Notebook on an antibody Fv against an ArsR-family transcriptional regulator

One leucine in a target helix sat at the center of this site, touched by both the second and third heavy-chain loops of the antibody. The target was an ArsR-family transcriptional regulator from the Rhizobium/Agrobacterium group; proteins of this family bind DNA, and many respond to metals. The binder was an antibody Fv, a VH paired with a VL. All structures and outcomes below came from a prediction model; nothing was measured in an assay.

Target sequence: MSHENRLLILCILSEGEKTVGELEVLLQLQQAIVSQQLARLRMDNLVESRRSGRQIYYSITNPAVKELVSVLYQMYCSPAGEETTFDLRD
Starting binder, and the first template: VH: EVQLLESGGGLVQPGGSLRLSCAASGFTFSKYAMSWVRQAPGKGLEWVSAILGSIGIAYYADSVKGRFTISRDNSKNTLYLQMNSLRDEDTAVYYCAKSLSAHSVFIFSDWGQGTLVTVSS VL: DIQMTQSPSSLSASVGDRVTITCQASQDIRDRLNWYQQRPGKAPKLLIFEADSLETGVPSRFSGSGSGTDFTFTISSLQPEDIATYYCQQHSSLPLTFGQGTKLEIK

Predicted complex (target, then binder):
Amino acid sequence: MSHENRLLILCILSEGEKTVGELEVLLQLQQAIVSQQLARLRMDNLVESRRSGRQIYYSITNPAVKELVSVLYQMYCSPAGEETTFDLRD
Amino acid sequence: EVQLLESGGGLVQPGGSLRLSCAASGFTFSKYAMSWVRQAPGKGLEWVSAILGSIGIAYYADSVKGRFTISRDNSKNTLYLQMNSLRDEDTAVYYCAKSLSAHSVFIFSDWGQGTLVTVSS
Amino acid sequence: DIQMTQSPSSLSASVGDRVTITCQASQDIRDRLNWYQQRPGKAPKLLIFEADSLETGVPSRFSGSGSGTDFTFTISSLQPEDIATYYCQQHSSLPLTFGQGTKLEIK
Repeated sequence: MSHENRLLILCILSEGEKTVGELEVLLQLQQAIVSQQLARLRMDNLVESRRSGRQIYYSITNPAVKELVSVLYQMYCSPAGEETTFDLRD
Repeated sequence: EVQLLESGGGLVQPGGSLRLSCAASGFTFSKYAMSWVRQAPGKGLEWVSAILGSIGIAYYADSVKGRFTISRDNSKNTLYLQMNSLRDEDTAVYYCAKSLSAHSVFIFSDWGQGTLVTVSS
Repeated sequence: DIQMTQSPSSLSASVGDRVTITCQASQDIRDRLNWYQQRPGKAPKLLIFEADSLETGVPSRFSGSGSGTDFTFTISSLQPEDIATYYCQQHSSLPLTFGQGTKLEIK
């Protein structure tokens, strides 16, 4: 729940911003849990939010972290189509 | 102009395998999640599988887990669906679908015209 | 799994009529509902996303409303080209699920 979910959030956000609702579906987690993880990431200045209409979008703020997550993607988030360490089916 | 073109459908016996392809153009392929959605003859739409843009996280309907594998090659702008252990109930038109945006991954803004898979003895 | 139930399964209406289709989710999906049009022999086309937002290029006679479990799709003045089957789709939870479809015909 803890470190794995935060790393997976960062992997997903490395593709671009997401709403809490989209993260809920992609992580198969309840809104409260996703919001807690995002709050921790915001406290660490790893993500920020912006409002557009009635939606709130989260994104990676630190360019160095974004590049690091991009490099780690090939190691831990897995290449296209193969089973990953983040297969949410489990 | 977004274009999605499925190929690889055909007639196959139960237990057989097929690989579907979807050639994409008119958008930055690697930024968008892609899905396969199928429609049995005379029936409604059924979501089959999805894959995120560049990170490769994949999702499956329970009916196809363990038998189907979604993949993508971002260098070739191509989405794939490897279908193994095919069953009669897998007979359908298979559509390739593009997400609306990087964040709206399960809203399907563009669809191909589909490729027919027939699983029959 | 979230079941999506559309009503009616089919209907006939005259050009110019107001047409209403409903979609009910088996649990709360907030506003995470899309509507698609599928003309005979064609691929589906996105009309409305997130319950009430029109996709680019979709005529203003199409609209959507609702939240939670009950959703409504409306064609304010039916046109001949609106002959199609209409599907709702939830994206609140995996697996993604569609309604069974509503076949619309012109009298």

Residues were numbered sequentially along each chain. The central leucine was target L26. In the starting model, VH L52, Y59, V105 and F106 all lay against it. Beside it, VH I55 reached target C11, I12, E15 and Y73. The VL contributed charge: R30 paired with target E24, while D31 and D52 paired with target R54.

The binder with VH I55N was predicted to underperform the template by a wide margin, so the template stayed. I55, in CDR-H2, had rested against target C11, I12, E15 and Y73, with backbone H-bonds to E15 and Y73. N55 could not be placed with confidence. The likely reason was polarity: an amide is a poor substitute for a greasy side chain beside C11 and I12.

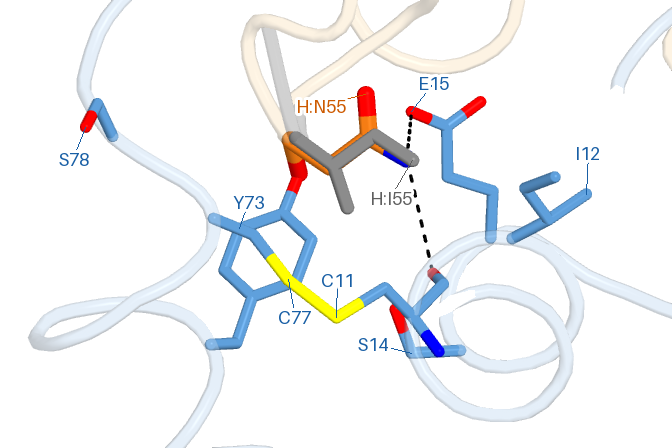
Close-up of VH I55N, with the old side chain in gray, the new one in orange and target residues C11, I12, S14, E15, Y73, C77 and S78 in blue. The close-ups each come from a single predicted structure, whose polar contacts are dashed; the discussion ignores those that don't recur across predictions.

Think of VH I55L plus Y59L as a large predicted downgrade to binding; the template was kept. Y59, also in CDR-H2, had lain against target L26 and L88 while its side chain H-bonded to the backbone of L26. Neither new leucine gained a trustworthy position. Leucine cannot make the tyrosine's H-bond, which may account for part of the loss, but the pair was never separated.

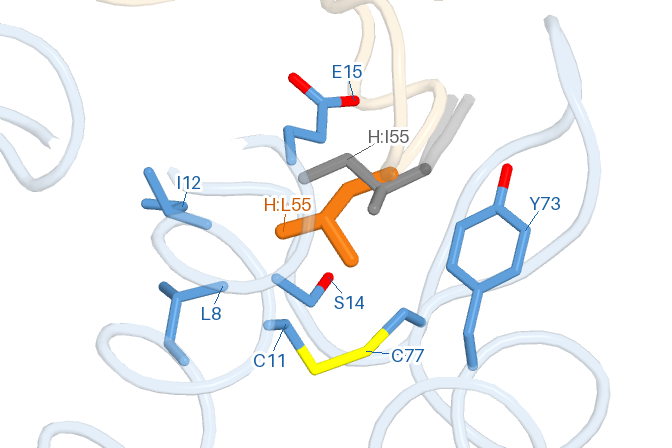
Close-up of VH I55L, laid onto the earlier design's pose, with target residues L8, C11, I12, S14, E15, Y73 and C77.

As a result of VH A102D, predicted affinity roughly held, and the template did not change. Position 102, in CDR-H3, H-bonded through its backbone to target K18 before and after. Elsewhere the model dropped VH L52's contact with L26, VL R30's H-bond to Q31 and VL R32's contact with G21. No new side-chain bond to K18 appeared, and the contacts did not explain why those losses cost so little.

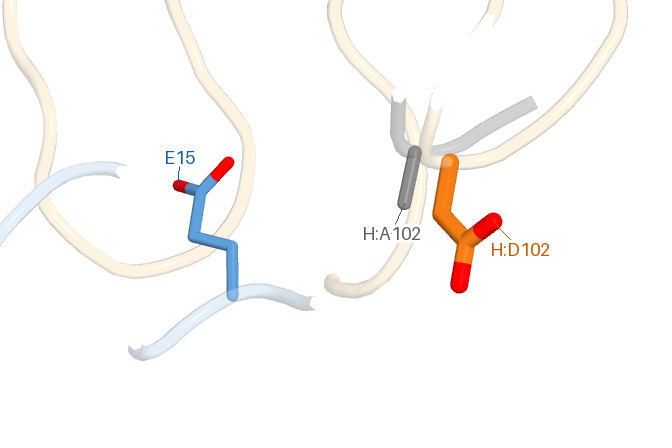
Close-up of VH A102D, with target residue E15.

Scored the VH F106P mutant; the predicted verdict was strongly detrimental, and the template stood. F106, in CDR-H3, had covered target V25 and L26. P106 had no reliable placement. Proline is smaller and not aromatic, so it probably left much of that hydrophobic surface uncovered.

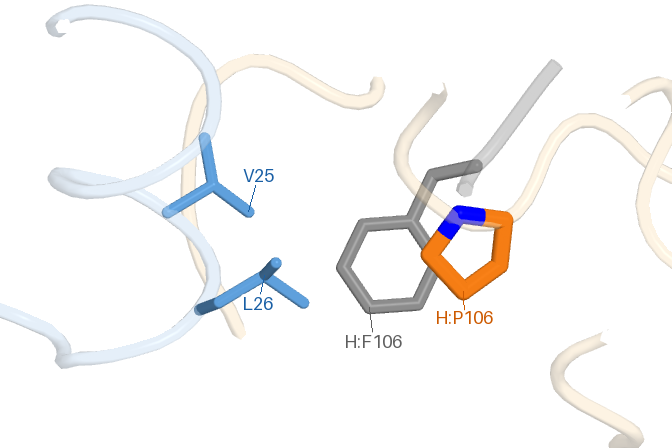
Close-up of VH F106P, with target residues V25 and L26.

The binder with VH G56P and VL R30S was predicted to underperform the template, which was retained. G56, in CDR-H2, had only grazed target Y73, P79 and T84. R30, in CDR-L1, had formed a salt bridge with E24 and an H-bond to Q31. Both replacements were modelled without confidence. Serine carries no charge to answer E24, a plausible contribution, though the proline could equally have been at fault.

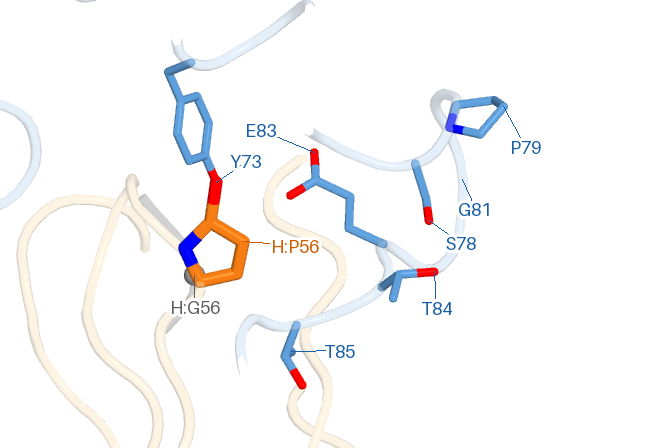
Close-up of VH G56P, with target residues Y73, S78, P79, G81, E83, T84 and T85.

Think of VH I57T plus Y59M as another predicted downgrade, again a large one; the template went forward as it was. I57, in CDR-H2, had made only light contact with target L8, I12 and F86, whereas Y59 had its packing on L26 and L88 and its H-bond to the L26 backbone. Neither T57 nor M59 settled into a dependable pose. Methionine is hydrophobic but lacks the tyrosine's ring and hydroxyl, a possible reason, with the share due to I57T unknown.

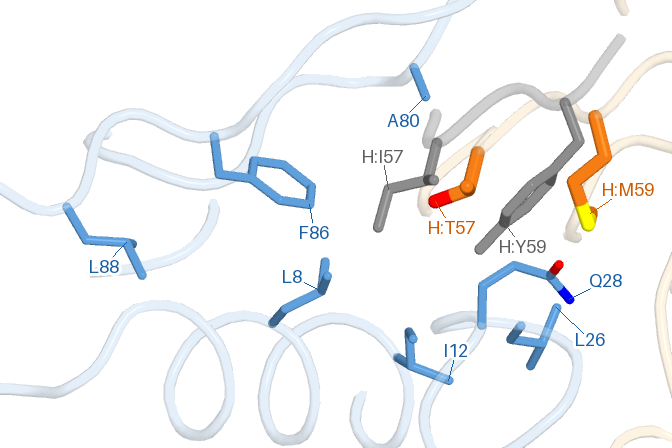
Close-up of VH I57T and Y59M, with target residues L8, I12, L26, Q28, A80, F86 and L88.

As a result of VH G53K, predicted affinity decreased, and the template remained. G53, in CDR-H2, had given a backbone H-bond to target E15. The lysine's charge is opposite to that of E15, yet no confident contact formed. The substitution put a long side chain where there had been none, and that bulk probably disturbed the close backbone approach.

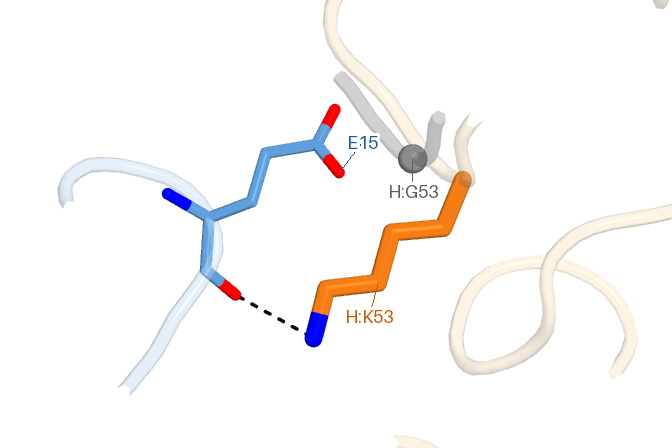
Close-up of VH G53K, with target residue E15.

Scored the VH G53A plus S54M mutant; the predicted verdict was roughly inconsequential, with no change of template. A53 kept the backbone H-bond to target E15. S54 had bonded through its backbone to E15 and Y73; M54 kept the E15 bond, lost the Y73 one and laid its side chain against E15. The salt bridge from VL D52 to R54 also disappeared. Alanine adds only a methyl group, which probably explains why the backbone contact at 53 survived.

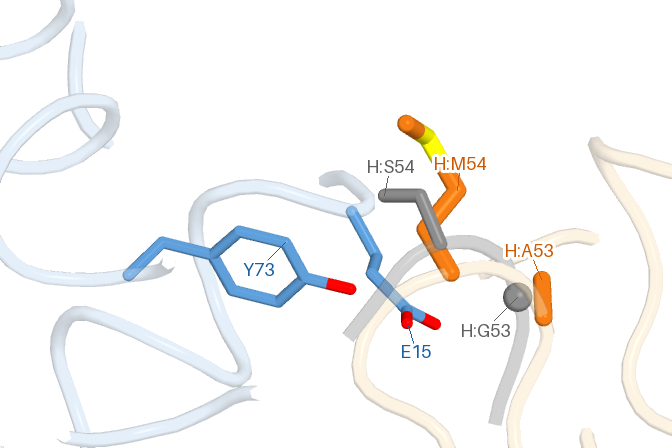
Close-up of VH S54M and G53A, with target residues E15 and Y73.

The binder with VH A102S was predicted to outbind the template, and S102 was carried forward. The listed contact was the same as before, a backbone H-bond to target K18. Serine is small and adds a hydroxyl, which may suit this polar stretch, but the contacts themselves did not show where the gain came from.

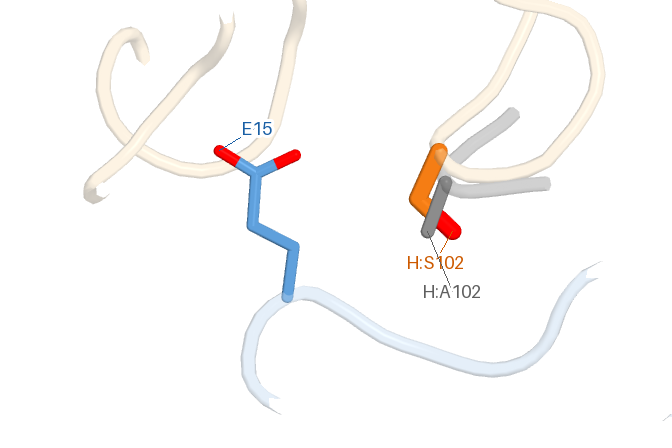
Close-up of VH A102S, with target residue E15.

Think of VH I57M plus Y59T as a large predicted downgrade to binding; the S102 template stayed. I57 had only brushed target L8 and I12, while Y59 still lay on L26 and H-bonded to its backbone. Both new residues lacked a credible pose. Threonine has a hydroxyl but far less surface than tyrosine, so lost coverage of L26 was the likelier problem, though M57 was not ruled out.

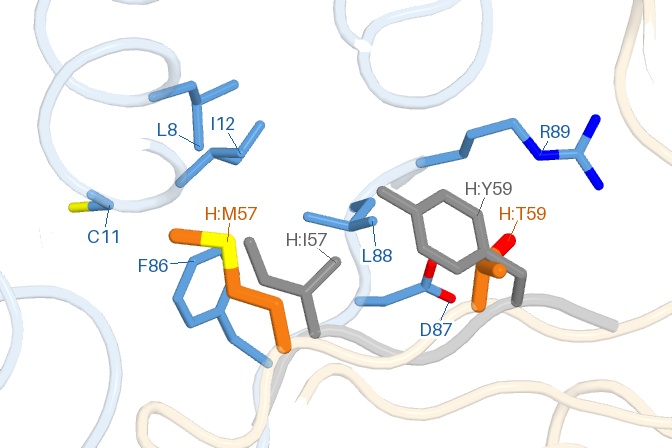
Close-up of VH I57M and Y59T, with target residues L8, C11, I12, F86, D87, L88 and R89.

As a result of VH G53A plus Y59I, predicted affinity fell sharply, and the template was unchanged. G53 had held its backbone H-bond to target E15, and Y59 its two contacts with L26; neither replacement was placed with any certainty. Since G53A had been tolerated beside S54M, suspicion fell on Y59I, which removes both ring and hydroxyl. That remained an inference, as Y59I was not tried alone.

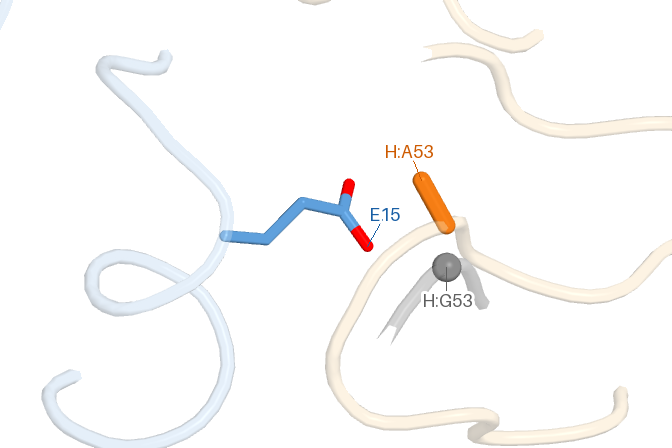
Close-up of VH G53A, with target residue E15.

Scored the VH G56H plus Y59F mutant; the predicted verdict was detrimental, and the template held its place. G56 had shared a backbone-to-backbone H-bond with target S78; H56 merely skimmed E82 and T84. F59 still lay on L26 and also met L88, but without a hydroxyl it could not H-bond to the L26 backbone. I55 lost its backbone bond to Y73 as well. The missing hydroxyl was one plausible cause, the histidine another.

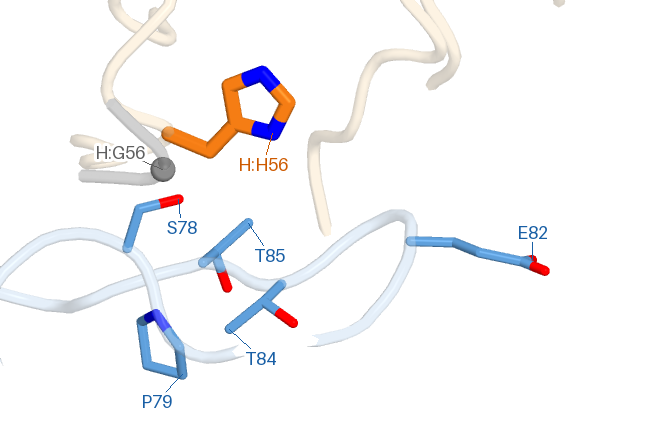
Close-up of VH G56H, with target residues S78, P79, E82, T84 and T85.

The binder with VH I57R and H103S was predicted to outbind the template, and both substitutions were adopted. R57 lay against target L8, where I57 had made only slight contact. H103, in CDR-H3, had rested on K18 and Y57; S103 instead H-bonded through its side chain to the backbone of E17. The whole pose shifted too. Arginine's long chain has a hydrophobic stretch that can cover a leucine, a reasonable guess at its role, but the gain could not be divided between the two.

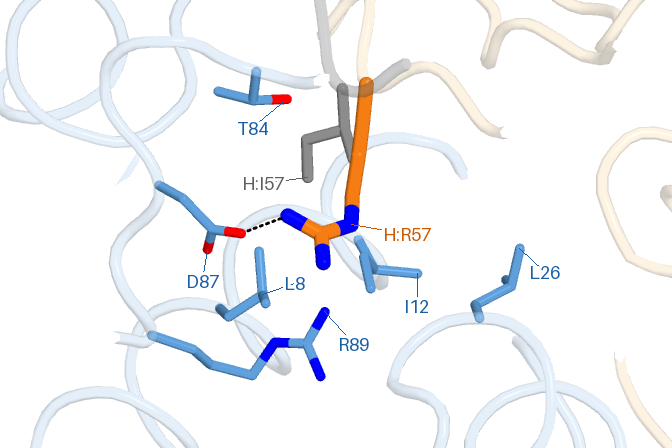
Close-up of VH I57R, with target residues L8, I12, L26, T84, D87 and R89.

Think of VH I107T plus VL H91V as a predicted upgrade to binding; this mutant became the template. Position 107, in CDR-H3, had no steady target contact before or after. H91, in CDR-L3, had lightly touched target E22 and V25, and V91 touched only V25. The visible gains lay elsewhere: S102 now rested on G16 and H-bonded through its side chain to the E17 backbone, and VL R30 H-bonded to Q31. S103 gave up its side-chain bond to E17. How the two substitutions brought this about was not clear from the contacts.

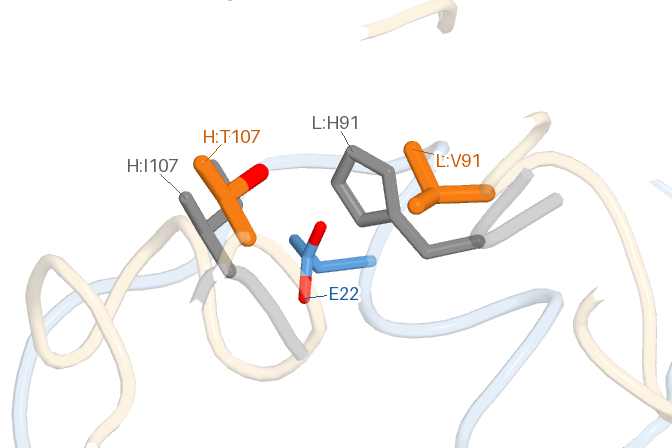
Close-up of VL H91V and VH I107T, with target residue E22.

As a result of VH S103T plus VL R32K, predicted affinity decreased greatly, and the template was kept. S103 had shared a backbone-to-backbone H-bond with target E17 and lain against E17 and Y57; T103 kept only a side-chain H-bond to the E17 backbone. R32, in CDR-L1, had covered G21, whereas K32 just reached Q55. The pose moved, and S102 lost G16 and E17 while V105 lost its backbone bond to E22. Threonine's extra methyl may have crowded the loop, but R32K could have shared the blame.

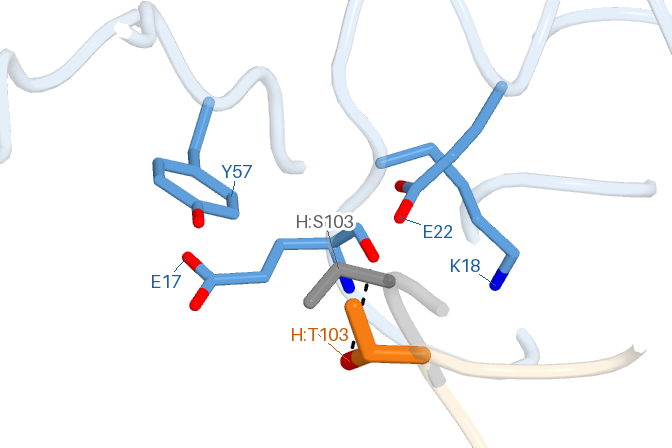
Close-up of VH S103T, with target residues E17, K18, E22 and Y57.

The best design overall was therefore the template carrying VH I57R, A102S, H103S and I107T with VL H91V. It was predicted to be far better than the starting binder, with moderate confidence in its modelled interface.

Best design: VH: EVQLLESGGGLVQPGGSLRLSCAASGFTFSKYAMSWVRQAPGKGLEWVSAILGSIGRAYYADSVKGRFTISRDNSKNTLYLQMNSLRDEDTAVYYCAKSLSSSSVFTFSDWGQGTLVTVSS VL: DIQMTQSPSSLSASVGDRVTITCQASQDIRDRLNWYQQRPGKAPKLLIFEADSLETGVPSRFSGSGSGTDFTFTISSLQPEDIATYYCQQVSSLPLTFGQGTKLEIK

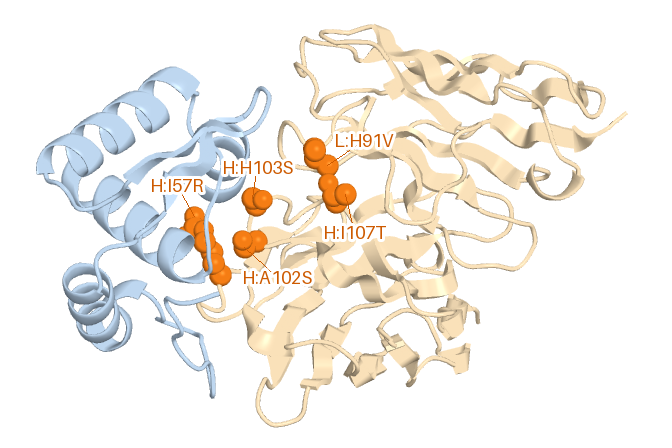
The whole final complex, with the target in pale blue, the binder in pale orange and the side chains that differ from the start shown as orange spheres.

What this target wants, as far as the predictions go, is a hydrophobic center framed by polar and charged contacts. Around target L26, they favor keeping VH F106, since proline there cost a great deal, and keeping Y59, whose ring covers L26 and whose side chain bonds to its backbone. Every replacement of Y59 fared worse, though always alongside another substitution. VH I55 belongs beside C11 and I12: asparagine failed alone, and leucine failed in a pair.

At VH 53, the predictions favor glycine or perhaps alanine, close to E15, and disfavor lysine. At 57, arginine was favored over isoleucine, but only together with H103S. In CDR-H3, small polar side chains looked best near G16, E17 and K18: serine at 102 improved on alanine by itself, while aspartate there made little difference. Serine at 103 came in with a winning pair, and threonine went out with a losing one.

On the VL side, the models favor positive R30 facing E24 and negative D31 and D52 facing R54, although only R30 was substituted directly, and never alone. The changes to avoid are polar or shortened side chains in the hydrophobic center, and bulk where the CDR-H2 backbone meets E15.